# Reading a Nanobody Interface, Change by Change

On one loop of this target, a glutamate reaches toward the binder with arginines close by. A binder's charged side chains can pair with it, but they can also clash with the arginines. The target is a tannase/feruloyl esterase family alpha/beta hydrolase from Burkholderiaceae, and the sequence shown may be one domain of it. The binder is a nanobody. Every structure here was predicted, and every verdict on binding was computed from such predictions; nothing was measured at the bench.

Target sequence: LVSLSKTIGAMNPDLSRFIARGGKLITMQGLADEVISPNQTIAYYDRLVARYGQERVDDFMRLYMAPGFQHGNGVFIPSVDLLGALDRWVSHDVSPETLLATDIVPATNGRTRPLCRYPAFPRYVGKGNVNRASSFVCAMS

Starting nanobody: QVQLVESGGGLVQAEGSLRLSCLVSGDRFESAELGWYRQAPGKQREFVARIRLSVSIKYADSVRGRFTISKDNSKKTLYLQMGSLQPEDTAVYYCRLNFFEVYWGQGTQVTVSS

Here is the predicted structure of the unmutated complex.
């Protein structure tokens, strides 16, 4: 675990071999994660964009910033079908744009949010049930 | 539920121009990844262009510099302006929307004669 944290923070942005093999990467980063800073994840993503350009990064990597993840109090704990999304991308060329996050905290009774591709974030449209992903869009501002 | 309706296809001479439109129902238009794909007879469907959040645009190499993708959020319409058309651009062109899942239109035929 400590090794993984150090590796992520210092990860080499040279993914050329991974890309040449057709690799796909989906990354989900918690905004309240105390082990891996969201800023470190964003910085790594920015280094990839600087190296390959946004268009090319969009072809092999999607970054998602999850709502707060914290010890036992009022937090959203996302359950997301990342393996299904990755399988569809690799096997059928269906890249993930927006994923569905379901809160597994029992008191929220399965509330949902869209998990938006960074740098977009979920924005309530002003109508509909705030506990359902259908009431949100992904927006830049 | 999302529905996509393409229009604007037809017959055009080589070096001509055509503009395709795709009218999209629902509230997902602005935040979705939108794109155009095409399928020539006997070939697999291939990527043409995509646009995301009005700022992230990609083109297939075969159309770069000749085609322009754009969208109008108020009309919920995706466009493909096709210029300098060649016979190899002949295909059925499909509109695609991706948000939680992918939706396709029924396609519009583009035929480029020499």
């Amino acid at each position: 675990l400590v090794s993984l944290s150090k590796t992520i923070g210092a990860m080499n942005p040279d993914l050329s071999r991974f890309i040449a093999r057709g690799g796909k990467l989906i990354t989900m980063q918690g905004l309240a994660d105390e082990v891996i800073s969201p800023n470190q994840t964003i910085a790594y993503y920015d280094r990839l964009v600087a190296r390959y350009g946004q268009e090319r990064v969009d072809d092999f990597m999607r970054l998602y910033m999850a709502p707060g993840f914290q010890h036992g109090n009022g937090v959203f704990i996302p359950s997301v079908d990342l393996l299904g999304a990755l399988d569809r991308w690799v096997s059928h060329d269906v890249s993930p744009e927006t994923l569905l996050a379901t809160d597994i905290v029992p008191a929220t009774n399965g509330r949902t949010r869209p998990l938006c591709r960074y740098p977009a974030f979920p924005r309530y449209v002003g109508k509909g049930n705030v506990n359902r992903a259908s009431s949100f869009v992904c927006a830049m501002s | 539920q999302v529905q996509l309706v393409e229009s604007g296809g037809g017959l055009v001479q080589a070096e001509g121009s055509l503009r395709l439109s795709c009218l999209v129902s629902g509230d997902r238009f602005e935040s979705a990844e939108l794109g155009w794909y095409r399928q020539a007879p006997g070939k697999q469907r291939e990527f043409v262009a995509r646009i995301r959040l009005s700022v992230s645009i990609k083109y297939a190499d075969s159309v770069r510099g000749r085609f322009t993708i754009s969208k109008d959020n108020s009309k919920k319409t995706l466009y493909l302006q096709m210029g300098s058309l060649q016979p190899e651009d002949t295909a059925v062109y499909y509109c695609r929307l991706n948000f939680f899942e992918v939706y396709w239109g029924q396609g519009t035929q583009v035929t480029v004669s020499s």

Numbering runs sequentially along each chain, so it will not match standard antibody schemes.

The glutamate is the target's E97. Around it lie the target's S95, T98 and R117, a greasy strand with L99 and L100, another patch with C138, A139 and M140, and an acidic helix carrying E55, D58 and D59. In the starting model, the binder's CDR1 and CDR2 covered E97 and the acidic helix, while CDR3 ran along T98 and the leucines. The starting design was the first baseline, and each trial below was compared with the best design so far.

## 1. S31K and F100I

This trial changed S31 in CDR1 and F100 in CDR3 of the binder. So here's the deal with the S31K and F100I variant: it was predicted to bind the target far worse. The baseline stayed as it was. Before the change, S31 sat against the target's C138, and F100 lay over T98, L99, L100 and P114. The model found no reliable placement for the variant, so there were no new contacts to compare. Isoleucine is greasy but lacks phenylalanine's flat ring, which may have mattered; the pair cannot be separated here.

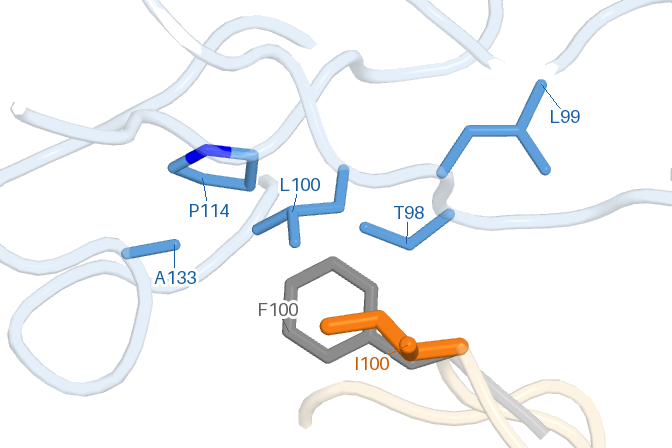
Close-up of F100I near target residues T98, L99, L100, P114 and A133, with the old side chain in gray, the new one in orange and the target in blue. Each close-up shows one of several predicted models, with close polar atoms joined by dashes; the description keeps to bonds found in a majority of the models.

## 2. F99S

This trial changed one CDR3 residue, next door to F100. With F99S in place, binding to the target was predicted to be stronger than for the baseline, and the change was carried forward. F99 had rested on the target's T98 and C138, while its backbone hydrogen-bonded to the backbone of T98. S99 gave up the side-chain contact but kept the backbone bond. Elsewhere, the binder's E33 gained salt bridges with the target's R62 and R117 and a hydrogen bond to S95. Swapping a bulky ring for a small polar side chain may have left room for that rearrangement.

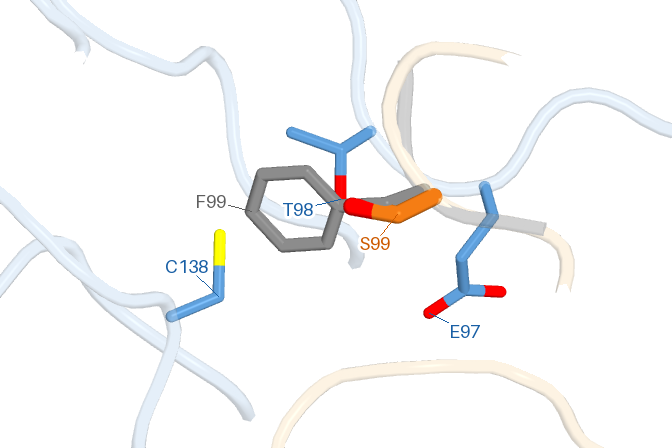
Close-up of F99S near target residues E97, T98 and C138.

## 3. S31A, R50S, L53G and S56E

This trial altered CDR1 at S31 and CDR2 at R50, L53 and S56. The combined variant looked like a much worse binder than the baseline, according to the prediction, and none of it was kept. In the baseline, S31 touched the target's C138, R50 formed a salt bridge with D59, L53 lay against P119 and M140, and S56 hydrogen-bonded to D58. No trustworthy pose emerged for the variant. One plausible problem is S56E, which put a negative charge where the target already has D58, but four changes came together and none can be singled out.

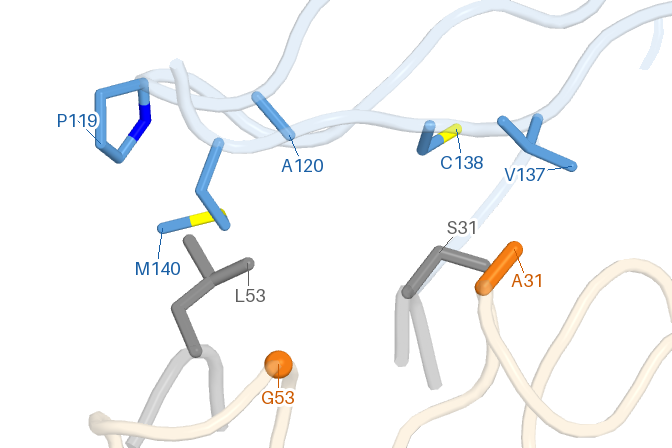
Close-up of S31A and L53G near target residues P119, A120, V137, C138 and M140.

## 4. R52T

This trial changed a single CDR2 residue facing E97. So here's the deal with the R52T variant: it was predicted to bind the target worse. The baseline kept R52. That arginine had paired with the target's E97, hydrogen-bonded to the backbone of R117 and lain along both residues, despite sharing a charge with R117. T52 only grazed D58 and R117. The binder's E33 also lost its salt bridge with R117, while R28 gained a hydrogen bond to the backbone of S134 and F100 reached A133. Threonine is short and uncharged, so it could not replace the charge pairing with E97, the likeliest reason for the drop.

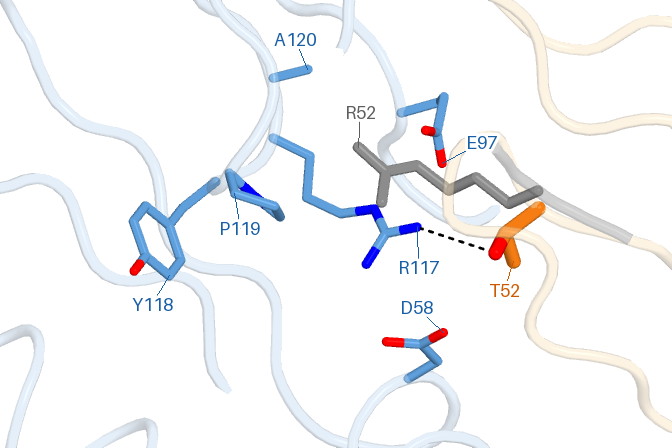
Close-up of R52T near target residues D58, E97, R117, Y118, P119 and A120.

## 5. F100Y

This trial returned to CDR3 and added a hydroxyl group to the ring at position 100. With F100Y in place, binding to the target was predicted to be stronger than for the baseline, so Y100 was carried forward. The ring touched the same target residues before and after: T98, L99, L100 and P114. The binder's R28 lost its hydrogen bond to the backbone of F136. No new contact accounts for the gain. Tyrosine keeps the aromatic ring and adds some polarity, which may suit the edge of this greasy strand, but the model showed no hydrogen bond from it.

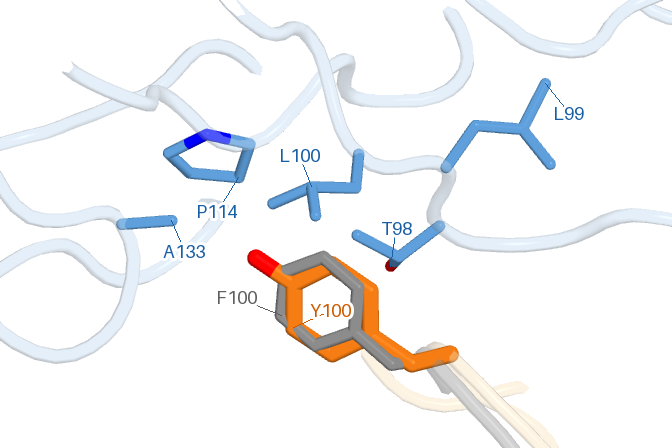
Close-up of F100Y near target residues T98, L99, L100, P114 and A133.

## 6. E33R and R52W

This trial changed CDR1 at E33 and CDR2 at R52, both beside the target's E97. The E33R and R52W variant looked like a better binder than the baseline, as predicted, and both changes were kept. E33 had bridged to the target's R62 and R117 but sat near the like-charged E97. R33 reversed that pattern: it paired with E97, kept the hydrogen bond to S95 and now sat near R62 and R117 with the same charge. W52 gave up the old arginine's bond with E97 and lay against R117 and P119 instead. The two changes may have worked as a swap, with R33 taking over the pairing with E97 while the tryptophan supplied a broad aromatic surface.

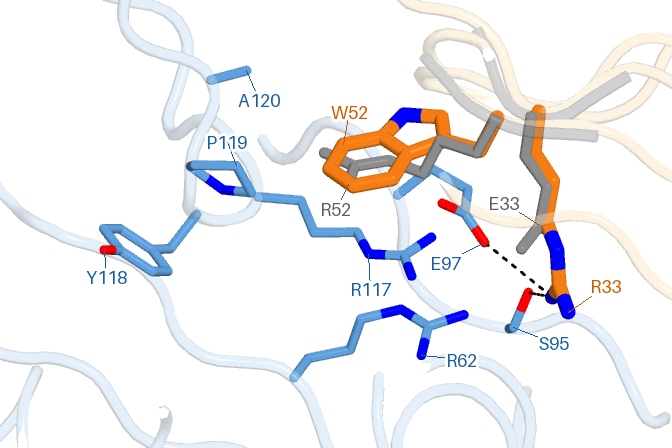
Close-up of E33R and R52W near target residues R62, S95, E97, R117, Y118, P119 and A120.

## 7. L53F and S56T

This trial changed two more CDR2 residues. So here's the deal with the L53F and S56T variant: it was predicted to bind the target better. Both changes joined the baseline. L53 had touched only the target's M140, whereas F53 reached A120, A139 and M140. T56 kept the hydrogen bond to D58 that S56 had made. The neighboring W52 also came to rest on M140. The larger aromatic side chain probably covered more of this greasy patch, though the trial did not test F53 without T56.

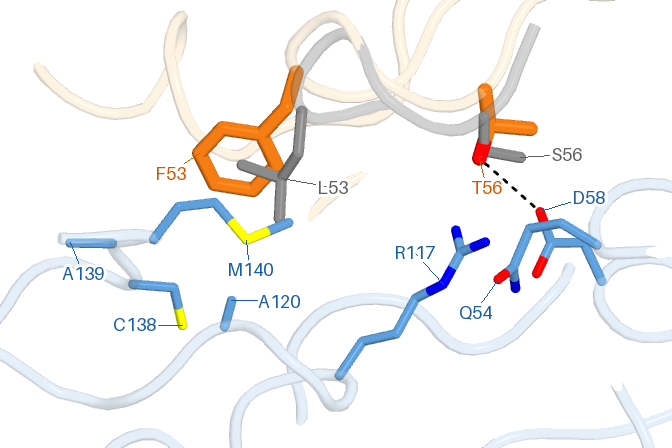
Close-up of L53F and S56T near target residues Q54, D58, R117, A120, C138, A139 and M140.

## 8. W52R

This trial put arginine back at position 52, now with R33 nearby. With W52R in place, binding to the target was predicted to be far weaker than for the baseline, which kept W52. The tryptophan had covered the target's R117, P119, A120 and M140. R52 regained the salt bridge with E97 and the hydrogen bond to the backbone of R117, but R33 lost its own salt bridge with E97. The likely reason is that one glutamate was now sought by two arginines, while the greasy cover over P119, A120 and M140 was gone.

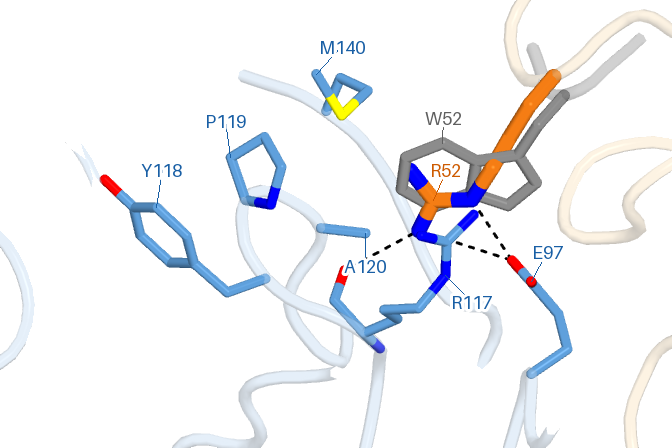
Close-up of W52R near target residues E97, R117, Y118, P119, A120 and M140.

## 9. R33Y, W52G, R96W and S99H

This trial changed CDR1 at R33, CDR2 at W52 and CDR3 at R96 and S99. The combined variant looked like a far worse binder than the baseline, by prediction, and was dropped. The pose moved. Y33 still lay against the target's E97 but lost the salt bridge and the bond to S95; G52 and W96 made no lasting contact; and H99 only brushed T98, without the backbone bond. The binder's R50 switched from D59 to E97, and S31 left C138. Glycine has no side chain to replace the tryptophan's broad surface, which may have contributed, but the four changes cannot be told apart.

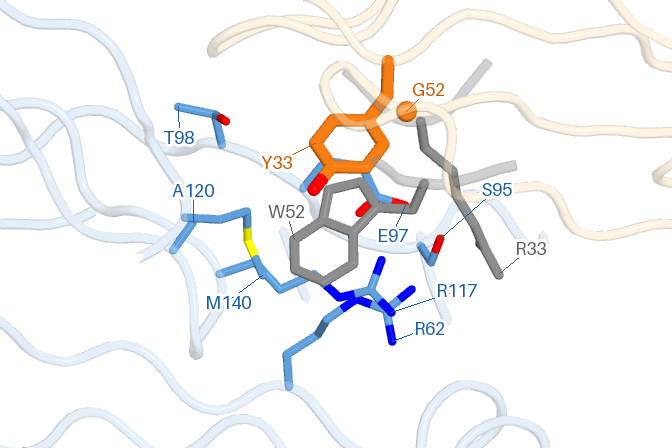
Close-up of R33Y and W52G near target residues R62, S95, E97, T98, R117, A120 and M140.

## 10. R33E, F53W, R96Y and S99M

This trial changed R33 in CDR1, F53 in CDR2, and R96 and S99 in CDR3. So here's the deal with this variant: it was predicted to bind the target far worse, and the baseline stood. E33 bridged to the target's R117 and kept the bond to S95, but it again faced E97 with a matching charge. W53 stayed on A139 and M140 but lost A120. Y96 made no lasting contact, where R96 had lightly touched D93 and V94. M99 kept its backbone bond to T98. The repulsion between E33 and E97 may have hurt, though no single change can be blamed.

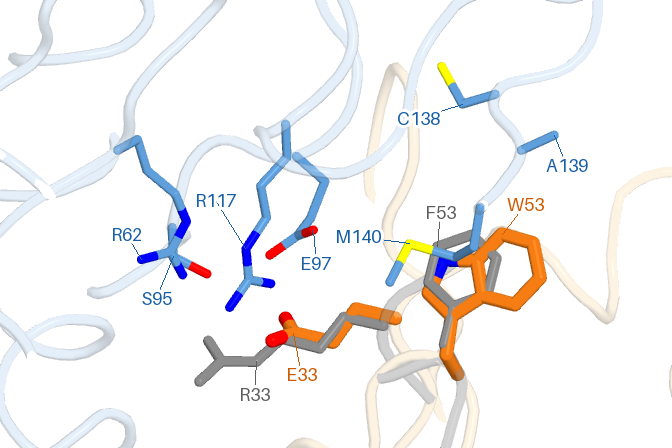
Close-up of R33E and F53W near target residues R62, S95, E97, R117, C138, A139 and M140.

## 11. S99W

This trial tested position 99 in CDR3 on its own. With S99W in place, binding to the target was predicted to be far weaker than for the baseline, and S99 stayed. W99 kept the backbone bond to the target's T98 and added both a hydrogen bond to T98 and contact with its side chain. On paper that is more interaction, not less, so the contacts do not explain the result. Tryptophan's bulk may have carried a cost that the contacts do not show.

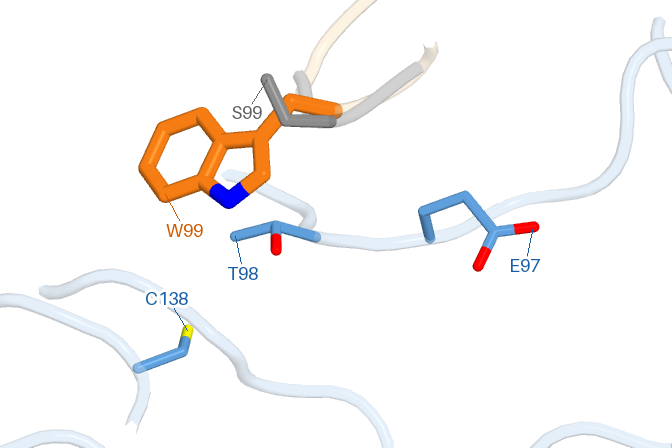
Close-up of S99W near target residues E97, T98 and C138.

## 12. Y100P

This trial replaced the tyrosine at position 100 with proline. The Y100P variant looked like a far worse binder than the baseline, as modelled, so Y100 remained. The tyrosine had lain over the target's T98, L99 and L100. The variant gave no dependable pose, so its contacts cannot be read. Proline lacks an aromatic ring and makes the backbone more rigid, and either could have mattered.

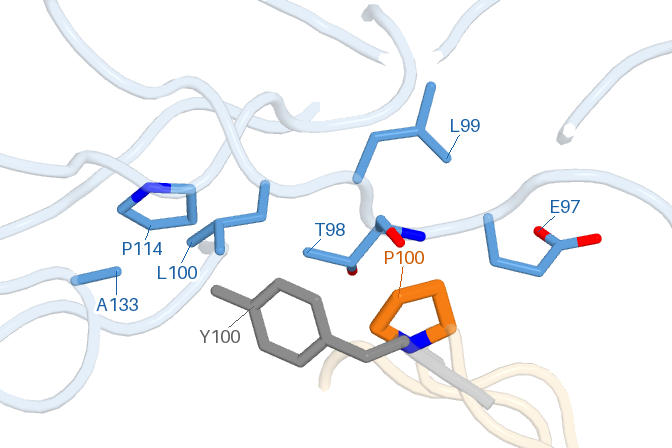
Close-up of Y100P, laid onto the earlier design's pose, near target residues E97, T98, L99, L100, P114 and A133.

## 13. R50H

This trial changed a CDR2 residue that faced the acidic helix. So here's the deal with the R50H variant: it was predicted to bind the target about the same. The change was not carried forward. R50 had formed a salt bridge with the target's D59, and H50 made no lasting contact. The binder's framework residue R64 gained a salt bridge with E55. The helix still had positive partners, including K58 on D59, which may be why losing one made little difference.

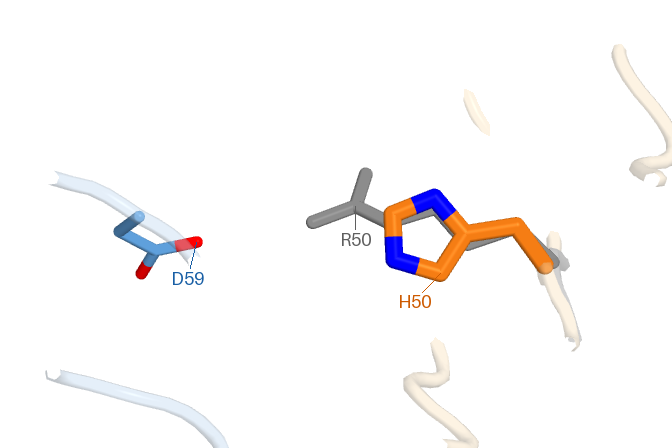
Close-up of R50H near target residue D59.

## 14. R33Q, W52V, K58R and S99Q

This trial changed R33 in CDR1, W52 and K58 in CDR2, and S99 in CDR3. With these four in place, binding to the target was predicted to be far weaker than for the baseline, and none was kept. The baseline had R33 on the target's E97 and S95, W52 across R117, P119, A120 and M140, K58 bridged to D59, and S99 bonded through its backbone to T98. No credible pose came out for the variant. Valine offers much less surface than tryptophan, a possible factor, but the blame cannot be divided.

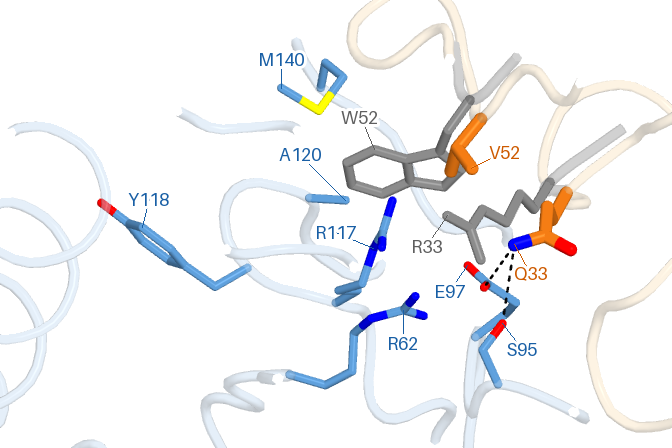
Close-up of R33Q and W52V near target residues R62, S95, E97, R117, Y118, A120 and M140.

## 15. Y100V

This trial tried a small greasy side chain at position 100. The Y100V variant looked like a far worse binder than the baseline, in the prediction, and Y100 held its place. The tyrosine had covered the target's T98, L99 and L100, but V100 touched only T98. The binder's N98 gained a hydrogen bond to S95, which did not make up for the loss. Valine is probably too small to cover the leucines as the aromatic ring did.

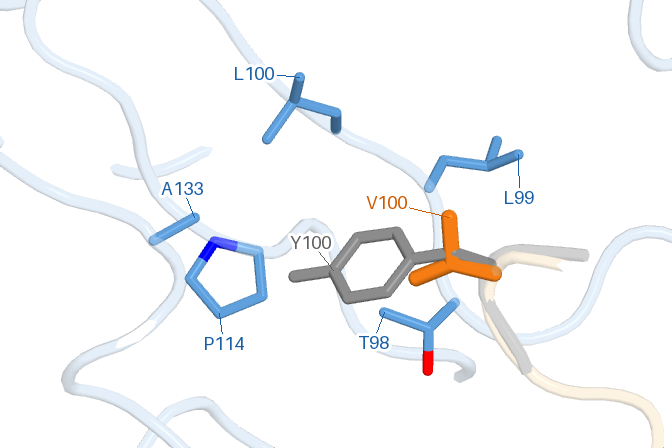
Close-up of Y100V near target residues T98, L99, L100, P114 and A133.

## 16. N98T

This trial changed one CDR3 residue near E97. So here's the deal with the N98T variant: it was predicted to bind the target worse, and N98 stayed. The asparagine side chain had hydrogen-bonded to the backbone of the target's S95 while resting on E97. T98 of the binder kept the contact with E97 but lost the bond to S95. That lost bond is the simplest explanation.

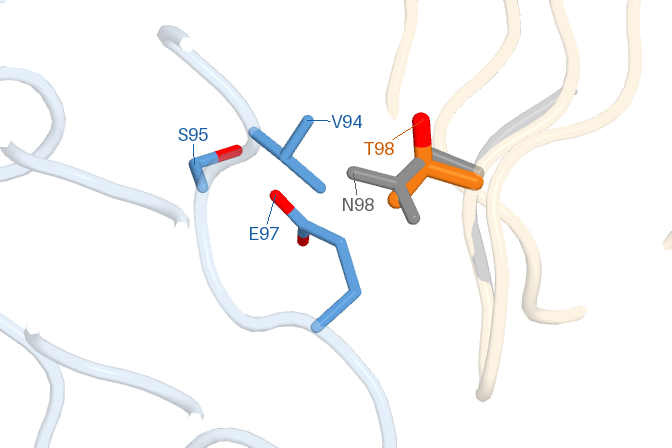
Close-up of N98T near target residues V94, S95 and E97.

## 17. S31Y and S99K

This trial enlarged two serines, one in CDR1 and one in CDR3. With S31Y and S99K in place, binding to the target was predicted to be far weaker than for the baseline, which kept both serines. S31 had sat against the target's C138, and the backbone of S99 had bonded to T98. The variant had no reliable pose. Both new side chains are much larger than serine, so crowding is possible, but the two effects cannot be separated.

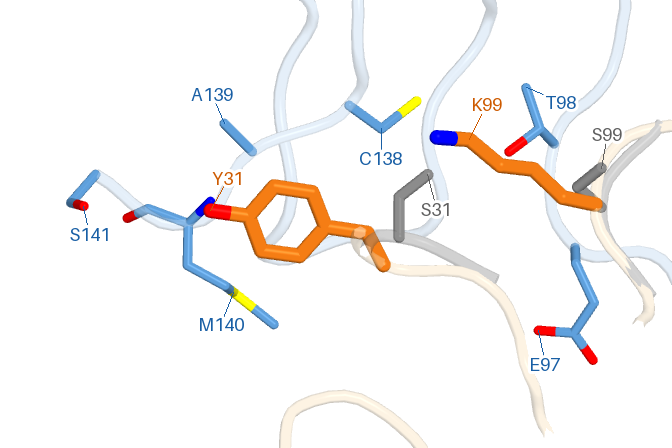
Close-up of S31Y and S99K, laid onto the earlier design's pose, near target residues E97, T98, C138, A139, M140 and S141.

## 18. R28Y, R33S, T56S and I57T

This trial changed R28 and R33 in CDR1, and T56 and I57 in CDR2. The combined variant looked like a better binder than the baseline, again by prediction, and all four changes were carried forward. S33 kept contact with the target's E97 but lost the salt bridge and the bond to S95. S56 held the bond to D58, T57 grazed E55, and Y28, like R28, made no lasting contact. Elsewhere, V55 reached M140, K58 also lay against D59, and R64 bridged to E55, while S99 lost its backbone bond to T98. Removing R33 took a positive charge away from R62 and R117, which may have helped, but the gain belongs to the set.

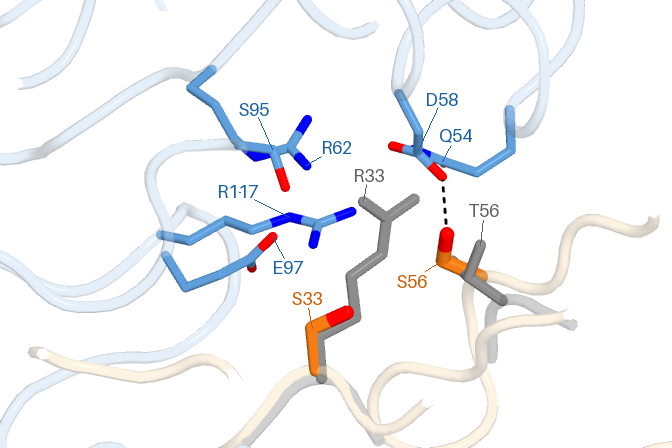
Close-up of R33S and T56S near target residues Q54, D58, R62, S95, E97 and R117.

## The best design and what this target wants

The design from the last trial was the overall best, predicted to bind far better than the starting nanobody.

Final nanobody: QVQLVESGGGLVQAEGSLRLSCLVSGDYFESASLGWYRQAPGKQREFVARIWFSVSTKYADSVRGRFTISKDNSKKTLYLQMGSLQPEDTAVYYCRLNSYEVYWGQGTQVTVSS

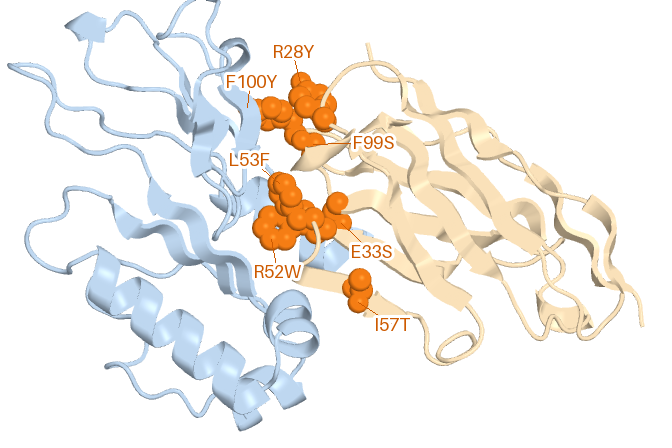
The whole final complex, with the target in pale blue, the binder in pale orange and the side chains that differ from the start as orange spheres.

For the binder's CDR3, the predictions favor an aromatic side chain at position 100, over the target's T98, L99 and L100. Tyrosine did better than phenylalanine, while valine and proline, each tested alone, did far worse. Position 98 favors asparagine, whose side chain bonds to the backbone of S95. Position 99 favors a small serine: replacing phenylalanine with it helped, and tryptophan alone was far worse. The other large replacements there also failed, but always alongside other changes.

In CDR2, the predictions favor tryptophan at position 52, across R117, P119, A120 and M140. Arginine was far worse there once R33 was present. Phenylalanine at 53 suits the patch of A139 and M140, though it arrived with a second change. Position 56 needs a small hydroxyl side chain for D58, and both serine and threonine kept that bond.

Facing the acidic helix, positive charges at K58 and R64 fit E55 and D59, while R50 appears replaceable, at least by histidine. Position 33 is less settled. Glutamate, arginine and serine each appeared in a baseline, and the final serine came with three other changes. The caution there is to weigh E97 against the nearby R62 and R117, since a charge that pairs with one side sits close to its like on the other. Serine at 31, beside C138, was never improved on, but its replacements were never tested alone.